# Shaping a minibinder for ribosomal protein L18e

The starting design is an 80-residue minibinder that lays its third strand alongside the C-terminal strand of the target, 50S ribosomal protein L18e from the archaeal DPANN group. All structures and binding effects described here are computed, and none has been measured.

Target sequence: MKLRNFTDNSKKELILALKKQHVKDKKQLWLDLAKRLNKASRNMPAVNLKKIEQNTKENDIVIVAGKILSDGELSKKITLCSFNASESALDKIKEANCKYIGFDELMKLKKLNNVKIMA

Starting binder sequence: DEKVKELFEYFKEKVEELFGSKAEIFSDEELKMFQLKFYDKITDIYYYVNVNLDDYTEKEVKEELEDFYNDIIKLKERNQ

Predicted complex (target, then binder):
Amino acid sequence: MKLRNFTDNSKKELILALKKQHVKDKKQLWLDLAKRLNKASRNMPAVNLKKIEQNTKENDIVIVAGKILSDGELSKKITLCSFNASESALDKIKEANCKYIGFDELMKLKKLNNVKIMA
Amino acid sequence: DEKVKELFEYFKEKVEELFGSKAEIFSDEELKMFQLKFYDKITDIYYYVNVNLDDYTEKEVKEELEDFYNDIIKLKERNQ
Repeated sequence: MKLRNFTDNSKKELILALKKQHVKDKKQLWLDLAKRLNKASRNMPAVNLKKIEQNTKENDIVIVAGKILSDGELSKKITLCSFNASESALDKIKEANCKYIGFDELMKLKKLNNVKIMA
Repeated sequence: DEKVKELFEYFKEKVEELFGSKAEIFSDEELKMFQLKFYDKITDIYYYVNVNLDDYTEKEVKEELEDFYNDIIKLKERNQ
């Protein structure tokens, strides 16, 4: 990580927290998320709501190791977690009565039954 | 629990047949944890099914795995 390693401390802290959570509960998804976040910023995924809507059912948990963009609509009540999201996407998520949570809250969820990581 | 392990192995095979790709089971006896992971390269989506036996009966685990499998059948049909 070139110049970003000097200015991206919150991302580094998140990667370490995910690795620690993996050691604690042995879930592979945390280690996989840490690996995806450890990519250069220009390689981070950007996922539109259209793809999320097309590939989810009610009550799904969707994680994007990158940015959620606002193209599309949400019609299901789902939980979304991402490193970043456009302001328009956040507005649509709220209007659809979906939950948008941070990674700290994600790691504390008691039930992680079905999780989808999208890129 | 041996019956839960058998359920995860059964659905691992079903998912591998459906997608033509490898799936993985992760487990820990002390934490009573089972996780099925697989990747769909067509949609670039990773799927994780997680259960902790402290929270789930064997019947509930079977229902979760059946619901998961039915969901991915529908998603595969939608993305054809």

Binder Tyr46 and Tyr48 form backbone hydrogen bonds with target Ile117 and Val115, respectively. On one side of this pairing, binder Phe26, Leu31, Met33 and Gln35 cover the target's Asp25 to Gln28 stretch. On the other, the binder's second helix reaches target Asn55, Lys57 and Lys116. Each mutant alters the binder and is compared with the current lead, initially this design.

## Mutant 1

With Asp44 to Glu, Glu64 to Tyr and Leu75 to Pro applied, predicted binding is reduced. Glu44 remains peripheral, and Tyr64 trades a hydrogen bond to target Asn114 for one to the target's Asn113 backbone. Pro75 gives up leucine's packing on target Asn55, while binder Arg78 and Asn79 lose their hydrogen bonds. Proline may distort this helix, since it cannot donate a backbone hydrogen bond.

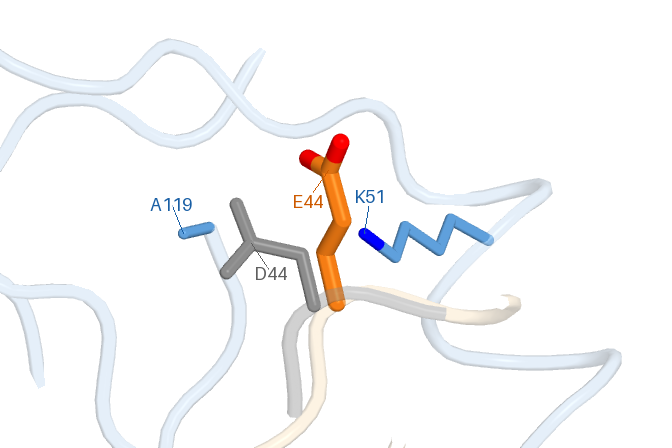
Asp44 to Glu near target Lys51 and Ala119, with the old side chain gray, the new one orange and target residues blue. Each close-up shows one of several predicted models, with close polar atoms joined by dashes; the discussion ignores those that don't recur across predictions.

## Mutant 2

The variant with Asp44 to Asn, Tyr46 to Phe and Leu75 to Glu is expected to bind on par with the current lead. Asn44 still only grazes the target, and Phe46 keeps tyrosine's contacts. Glu75 takes over binder Asp71's salt bridge to target Lys116 but approaches the like-charged target Asp60, so the exchange may bring little. The starting design stays.

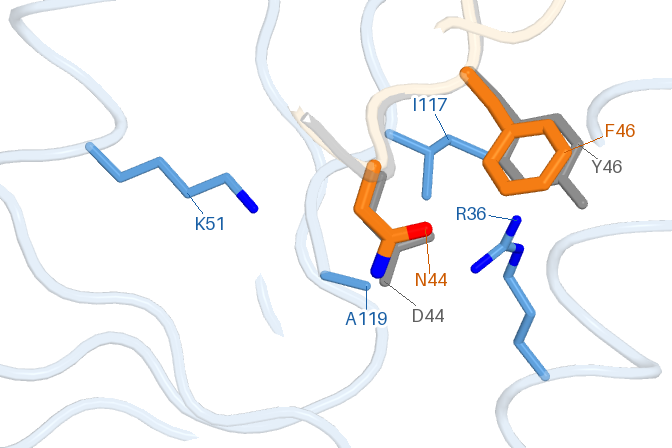
Tyr46 to Phe and Asp44 to Asn, with target Arg36, Lys51, Ile117 and Ala119.

## Mutant 3

Tyr46 to Phe, Tyr47 to Lys and Arg78 to Lys leave a much weaker predicted binder, with no reliable docking. Phe46 was tolerated in mutant 2, so suspicion falls on the lysines. Tyr47 had packed on target Lys116, which a positive charge could repel, and Arg78 had bonded to the target's Gln54 backbone.

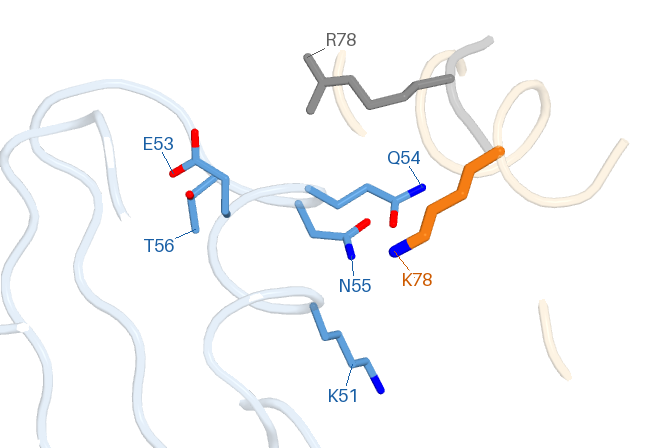
Arg78 to Lys, overlaid on the earlier pose near target Gln54 and Asn55.

## Mutant 4

Phe26 to Met, Leu31 to Ala and Ile45 to Tyr make the binder bind far worse in the model. Met26 still meets target Gln28, but Ala31 loses most of leucine's packing. Tyr45 retains target Lys116 and Met118 while losing target Lys51 and Asn55, suggesting that a ring fits here less well than a compact, branched side chain.

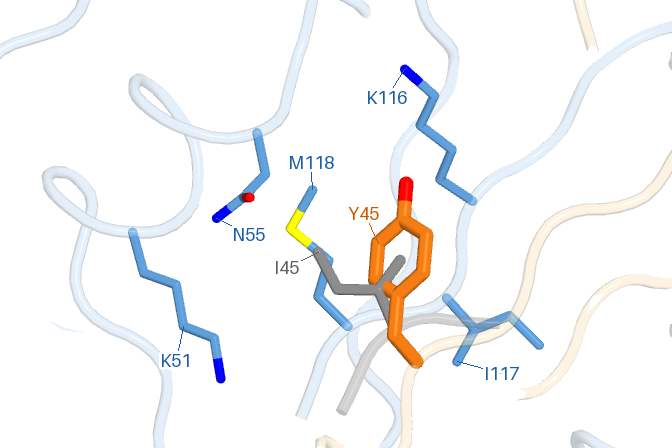
Ile45 to Tyr among target Lys51, Asn55, Lys116 and Met118.

## Mutant 5

With Phe26 to Leu, Gln35 to Ile and Tyr56 to Asn applied, predicted binding falls sharply, and the binder's position becomes uncertain. Phe26 and Gln35 had both contacted target Gln28, and Tyr56 had hydrogen-bonded to target Asn113. Isoleucine cannot reproduce glutamine's side-chain hydrogen bond, though any of these mutations could be responsible.

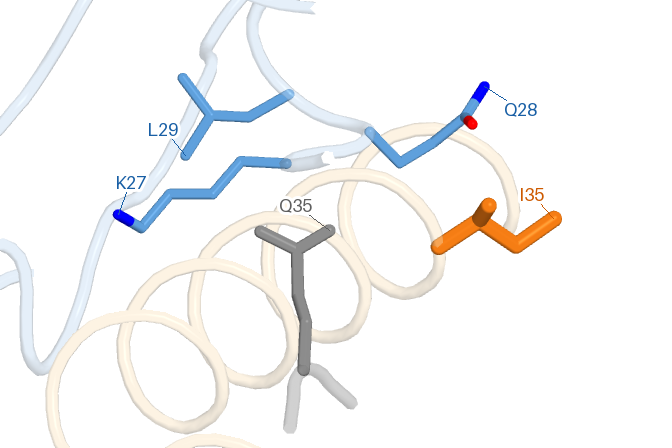
Gln35 to Ile, overlaid on the earlier pose beside target Lys27, Gln28 and Leu29.

## Mutant 6

The variant with Gln35 to Tyr, Asp44 to Ala and Tyr56 to His is expected to bind much more weakly than the current lead. No dependable complex emerges. Asp44 had made little contact, so disturbing the hydrogen bonds of Gln35 and Tyr56 again is a plausible cause.

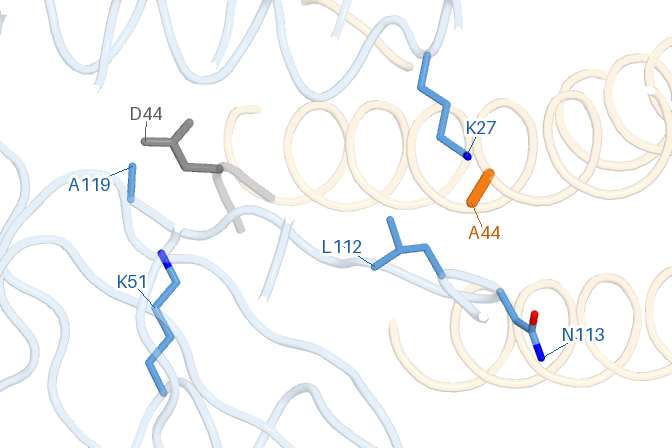
Asp44 to Ala, overlaid on the earlier pose, with target residues including Lys51 and Ala119.

## Mutant 7

Leu31 to Asp, Thr43 to Asn and Tyr48 to Asn leave an about equally good predicted binder. Asp31 disengages, and Asn43 loses the backbone bond to target Lys51. Asn48 sheds most of the ring's contacts but preserves backbone pairing with target Val115. Binder Lys37 loses its salt bridge, while binder Asp44 gains one with target Lys51, perhaps compensating. The lead is unchanged.

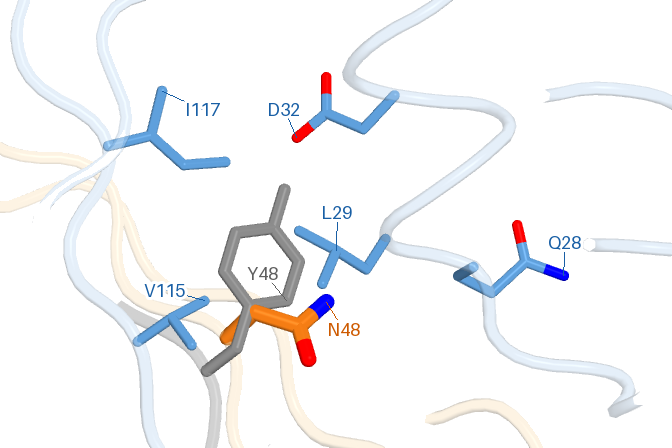
Tyr48 to Asn among target Leu29, Asp32, Val115 and Ile117.

## Mutant 8

Phe26 to Tyr, Thr43 to Ser and Val49 to Ala improve predicted binding. Tyr26 still packs on target Gln28, Ser43 keeps the backbone bond to target Lys51, and Ala49 drops valine's marginal contacts. Elsewhere, binder Tyr46 gains packing on target Ile117 and binder Asp55 bonds to target Lys111, although binder Asn50 and Glu64 lose hydrogen bonds. These mixed shifts do not clearly explain the gain. All three mutations pass into the new lead.

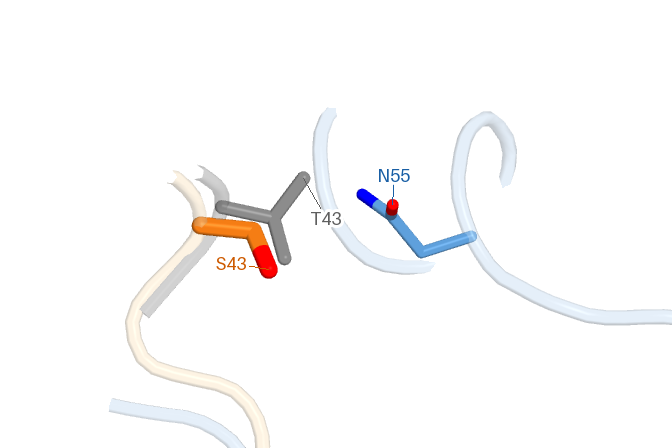
Thr43 to Ser near target Asn55.

## Mutant 9

With Ser43 to Gly, Asp44 to Ala and Asp55 to His applied, computed binding is greatly reduced. In the current lead, Asp44 and Asp55 form salt bridges with target Arg36 and Lys110, respectively. Gly43 keeps its backbone bond, and Ala44 exchanges its bridge for backbone pairing with target Ala119. His55 makes no lasting contact, and binder Tyr56 and Glu64 stop packing on target Asn113. Loosening this flank probably contributes.

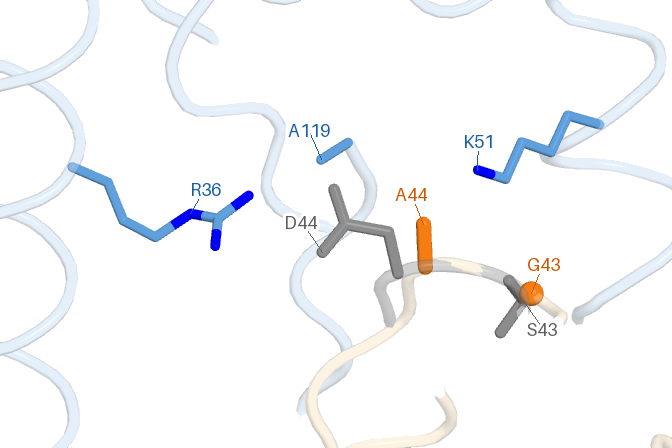
Asp44 to Ala and Ser43 to Gly, with target Arg36, Lys51 and Ala119.

## Mutant 10

The variant with Asp1 to Ser, Tyr46 to Ala and Asp55 to Tyr is expected to bind more strongly than the current lead. Position 1 stays off the interface. Ala46 loses the ring's packing on target Arg36 and Ile117 but keeps its backbone pairing. Binder Asp44 leaves target Arg36 to pair with target Ala119, extending the shared sheet. Tyr55 replaces polar bonds with packing on target Lys110 and Lys111, whose long hydrocarbon stems suit an aromatic ring. The individual contributions are unresolved, and this mutant becomes the lead.

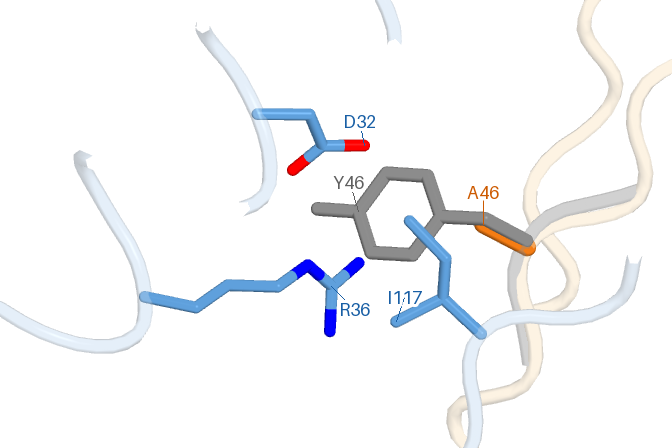
Tyr46 to Ala beside target Asp32, Arg36 and Ile117.

## Mutant 11

Leu31 to Tyr, Tyr47 to Phe and Asp67 to Gly leave predicted affinity about the same. Tyr31 extends its packing to target Lys24, while Gly67 largely releases target Lys57. Phe47 still rests on target Lys116, suggesting that the hydroxyl is dispensable. These mutations are not carried forward.

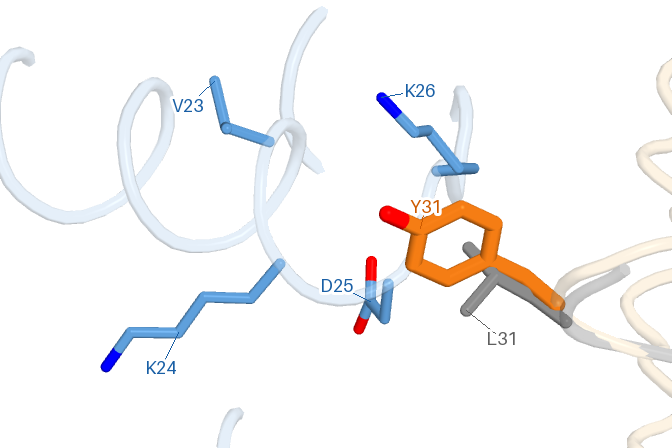
Leu31 to Tyr against target Lys24, Asp25 and Lys26.

## Mutant 12

Tyr26 to Met, Lys37 to Glu and Ser43 to Thr make modelled binding far worse, without a trustworthy pose. Thr43 restores the starting residue, and Met26 removes the ring that lay on target Gln28. Glu37 puts a negative charge where lysine paired with target Asp32, which may cause repulsion.

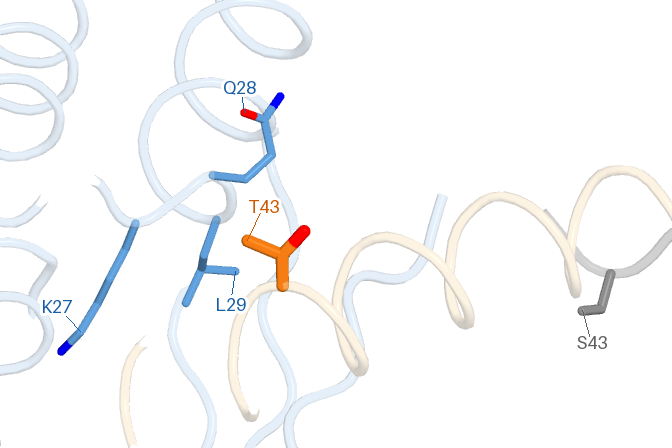
Ser43 to Thr, overlaid on the earlier pose, with target Lys27, Gln28 and Leu29.

## Mutant 13

With Asp28 to Glu, Asp44 to Met and Glu60 to Gly applied, predicted binding drops steeply, and docking is unresolved. Asp28 had rested on target Lys26, and Asp44 on target Ala119. Gly60 cannot keep glutamate's salt bridge to target Lys111 and may also destabilize the binder's helix.

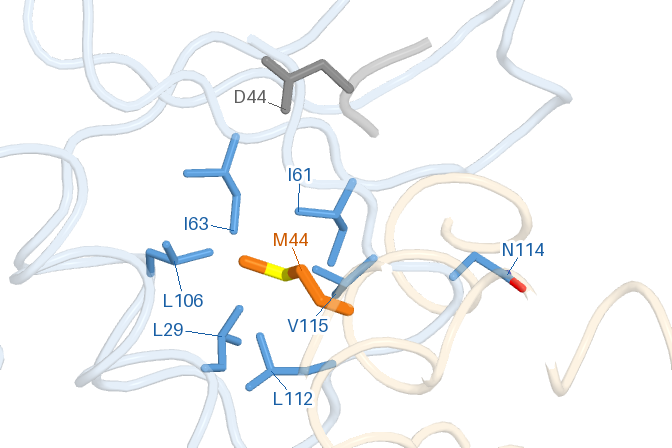
Asp44 to Met, overlaid on the earlier pose, with target residues including Leu29, Leu112 and Val115.

## Mutant 14

The variant with Tyr26 to Trp, Tyr39 to Ala and Tyr55 to Lys is expected to bind far more weakly than the current lead. It finds no convincing placement. Trp26 adds bulk by target Gln28, and Ala39 removes a ring that only brushed target Arg36. Lys55 replaces aromatic packing with a charge that target Lys110 and Lys111 could repel.

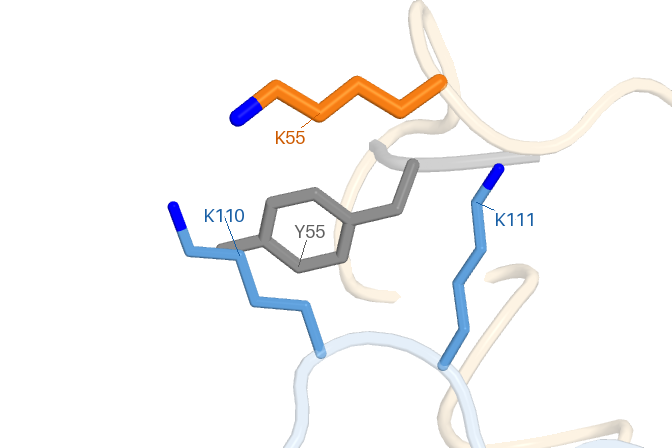
Tyr55 to Lys, overlaid on the earlier pose beside target Lys110 and Lys111.

## Mutant 15

Lys37 to Arg, Tyr47 to Asp and Tyr48 to Ser leave a far weaker predicted binder, whose pose is uncertain. Arg37 preserves the charge facing target Asp32, but the central strand loses adjacent rings. Because mutant 7 tolerated a small residue at 48, losing Tyr47's packing on target Lys116, or both rings together, seems the likelier cause.

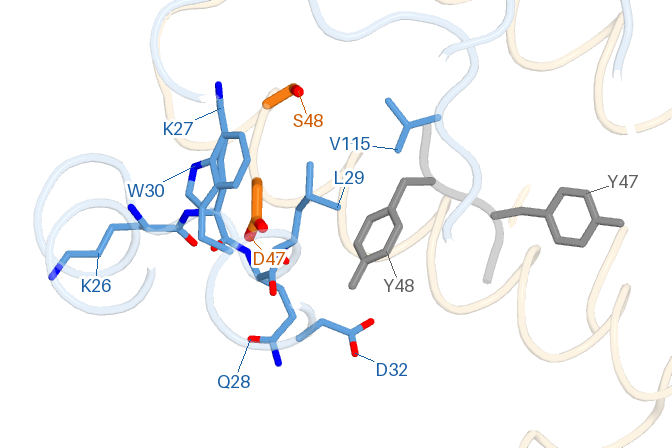
Tyr48 to Ser and Tyr47 to Asp, overlaid on the earlier pose near target Leu29, Asp32 and Val115.

## Mutant 16

Leu31 to Met, Ala46 to Tyr and Asp71 to Val greatly worsen predicted binding. Met31 retains leucine's contacts. Tyr46 packs on target Asp32 and Ile117, but binder Asp44 loses its pairing with target Ala119. Val71 abandons salt bridges to target Lys57 and Lys116. Both the shortened pairing and the missing charge may matter.

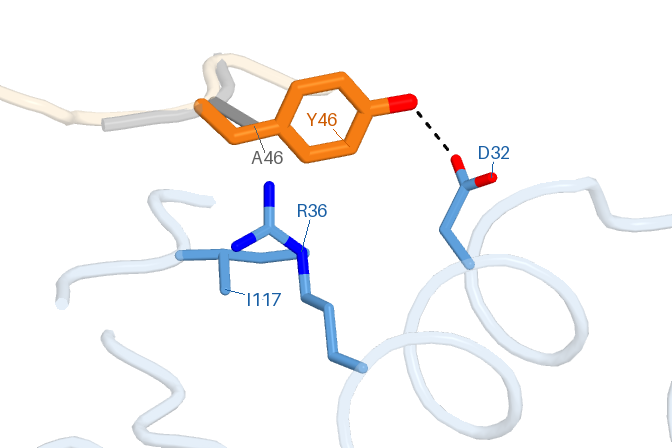
Ala46 to Tyr beside target Asp32, Arg36 and Ile117.

## The final design

Mutant 10 is the best design, with a confidently modelled interface and far better predicted binding than the start. It carries Asp1 to Ser, Phe26 to Tyr, Thr43 to Ser, Tyr46 to Ala, Val49 to Ala and Asp55 to Tyr.

Final binder sequence: SEKVKELFEYFKEKVEELFGSKAEIYSDEELKMFQLKFYDKISDIAYYANVNLDYYTEKEVKEELEDFYNDIIKLKERNQ

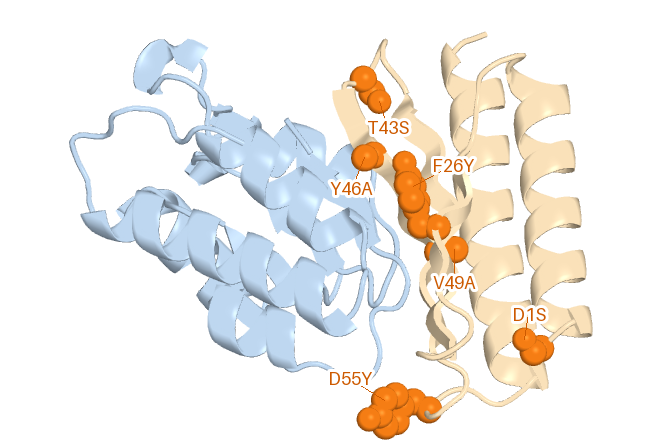
The final complex, with the target pale blue, the binder pale orange and side chains that differ from the start as orange spheres.

## What the target wants

The predictions favor a strand whose positions 44, 46 and 48 pair with the backbone of target Ala119, Ile117 and Val115. Alanine suffices at binder position 46. Ile45 and an aromatic ring at 47 cover the target's Lys116, while Tyr48 packs on target Leu29 and Ile117, though it appears less essential.

On the flanks, the models favor Phe or Tyr at binder position 26 and Gln35 against target Gln28, with Tyr55 and Tyr56 along the target's Lys110 to Asn113 loop. Complementary charges complete the interface: binder Glu60 meets target Lys111, binder Asp71 meets target Lys57 and Lys116, and binder Lys37 meets target Asp32. Position 31 appears permissive.

Because mutations came in groups, the cautions remain inferences. The predictions disfavor lysine facing the target's lysines, an acid at binder position 37, a ring at 45, losing the ring at 26 or 47, and proline or glycine at the helix positions 75 and 60, respectively.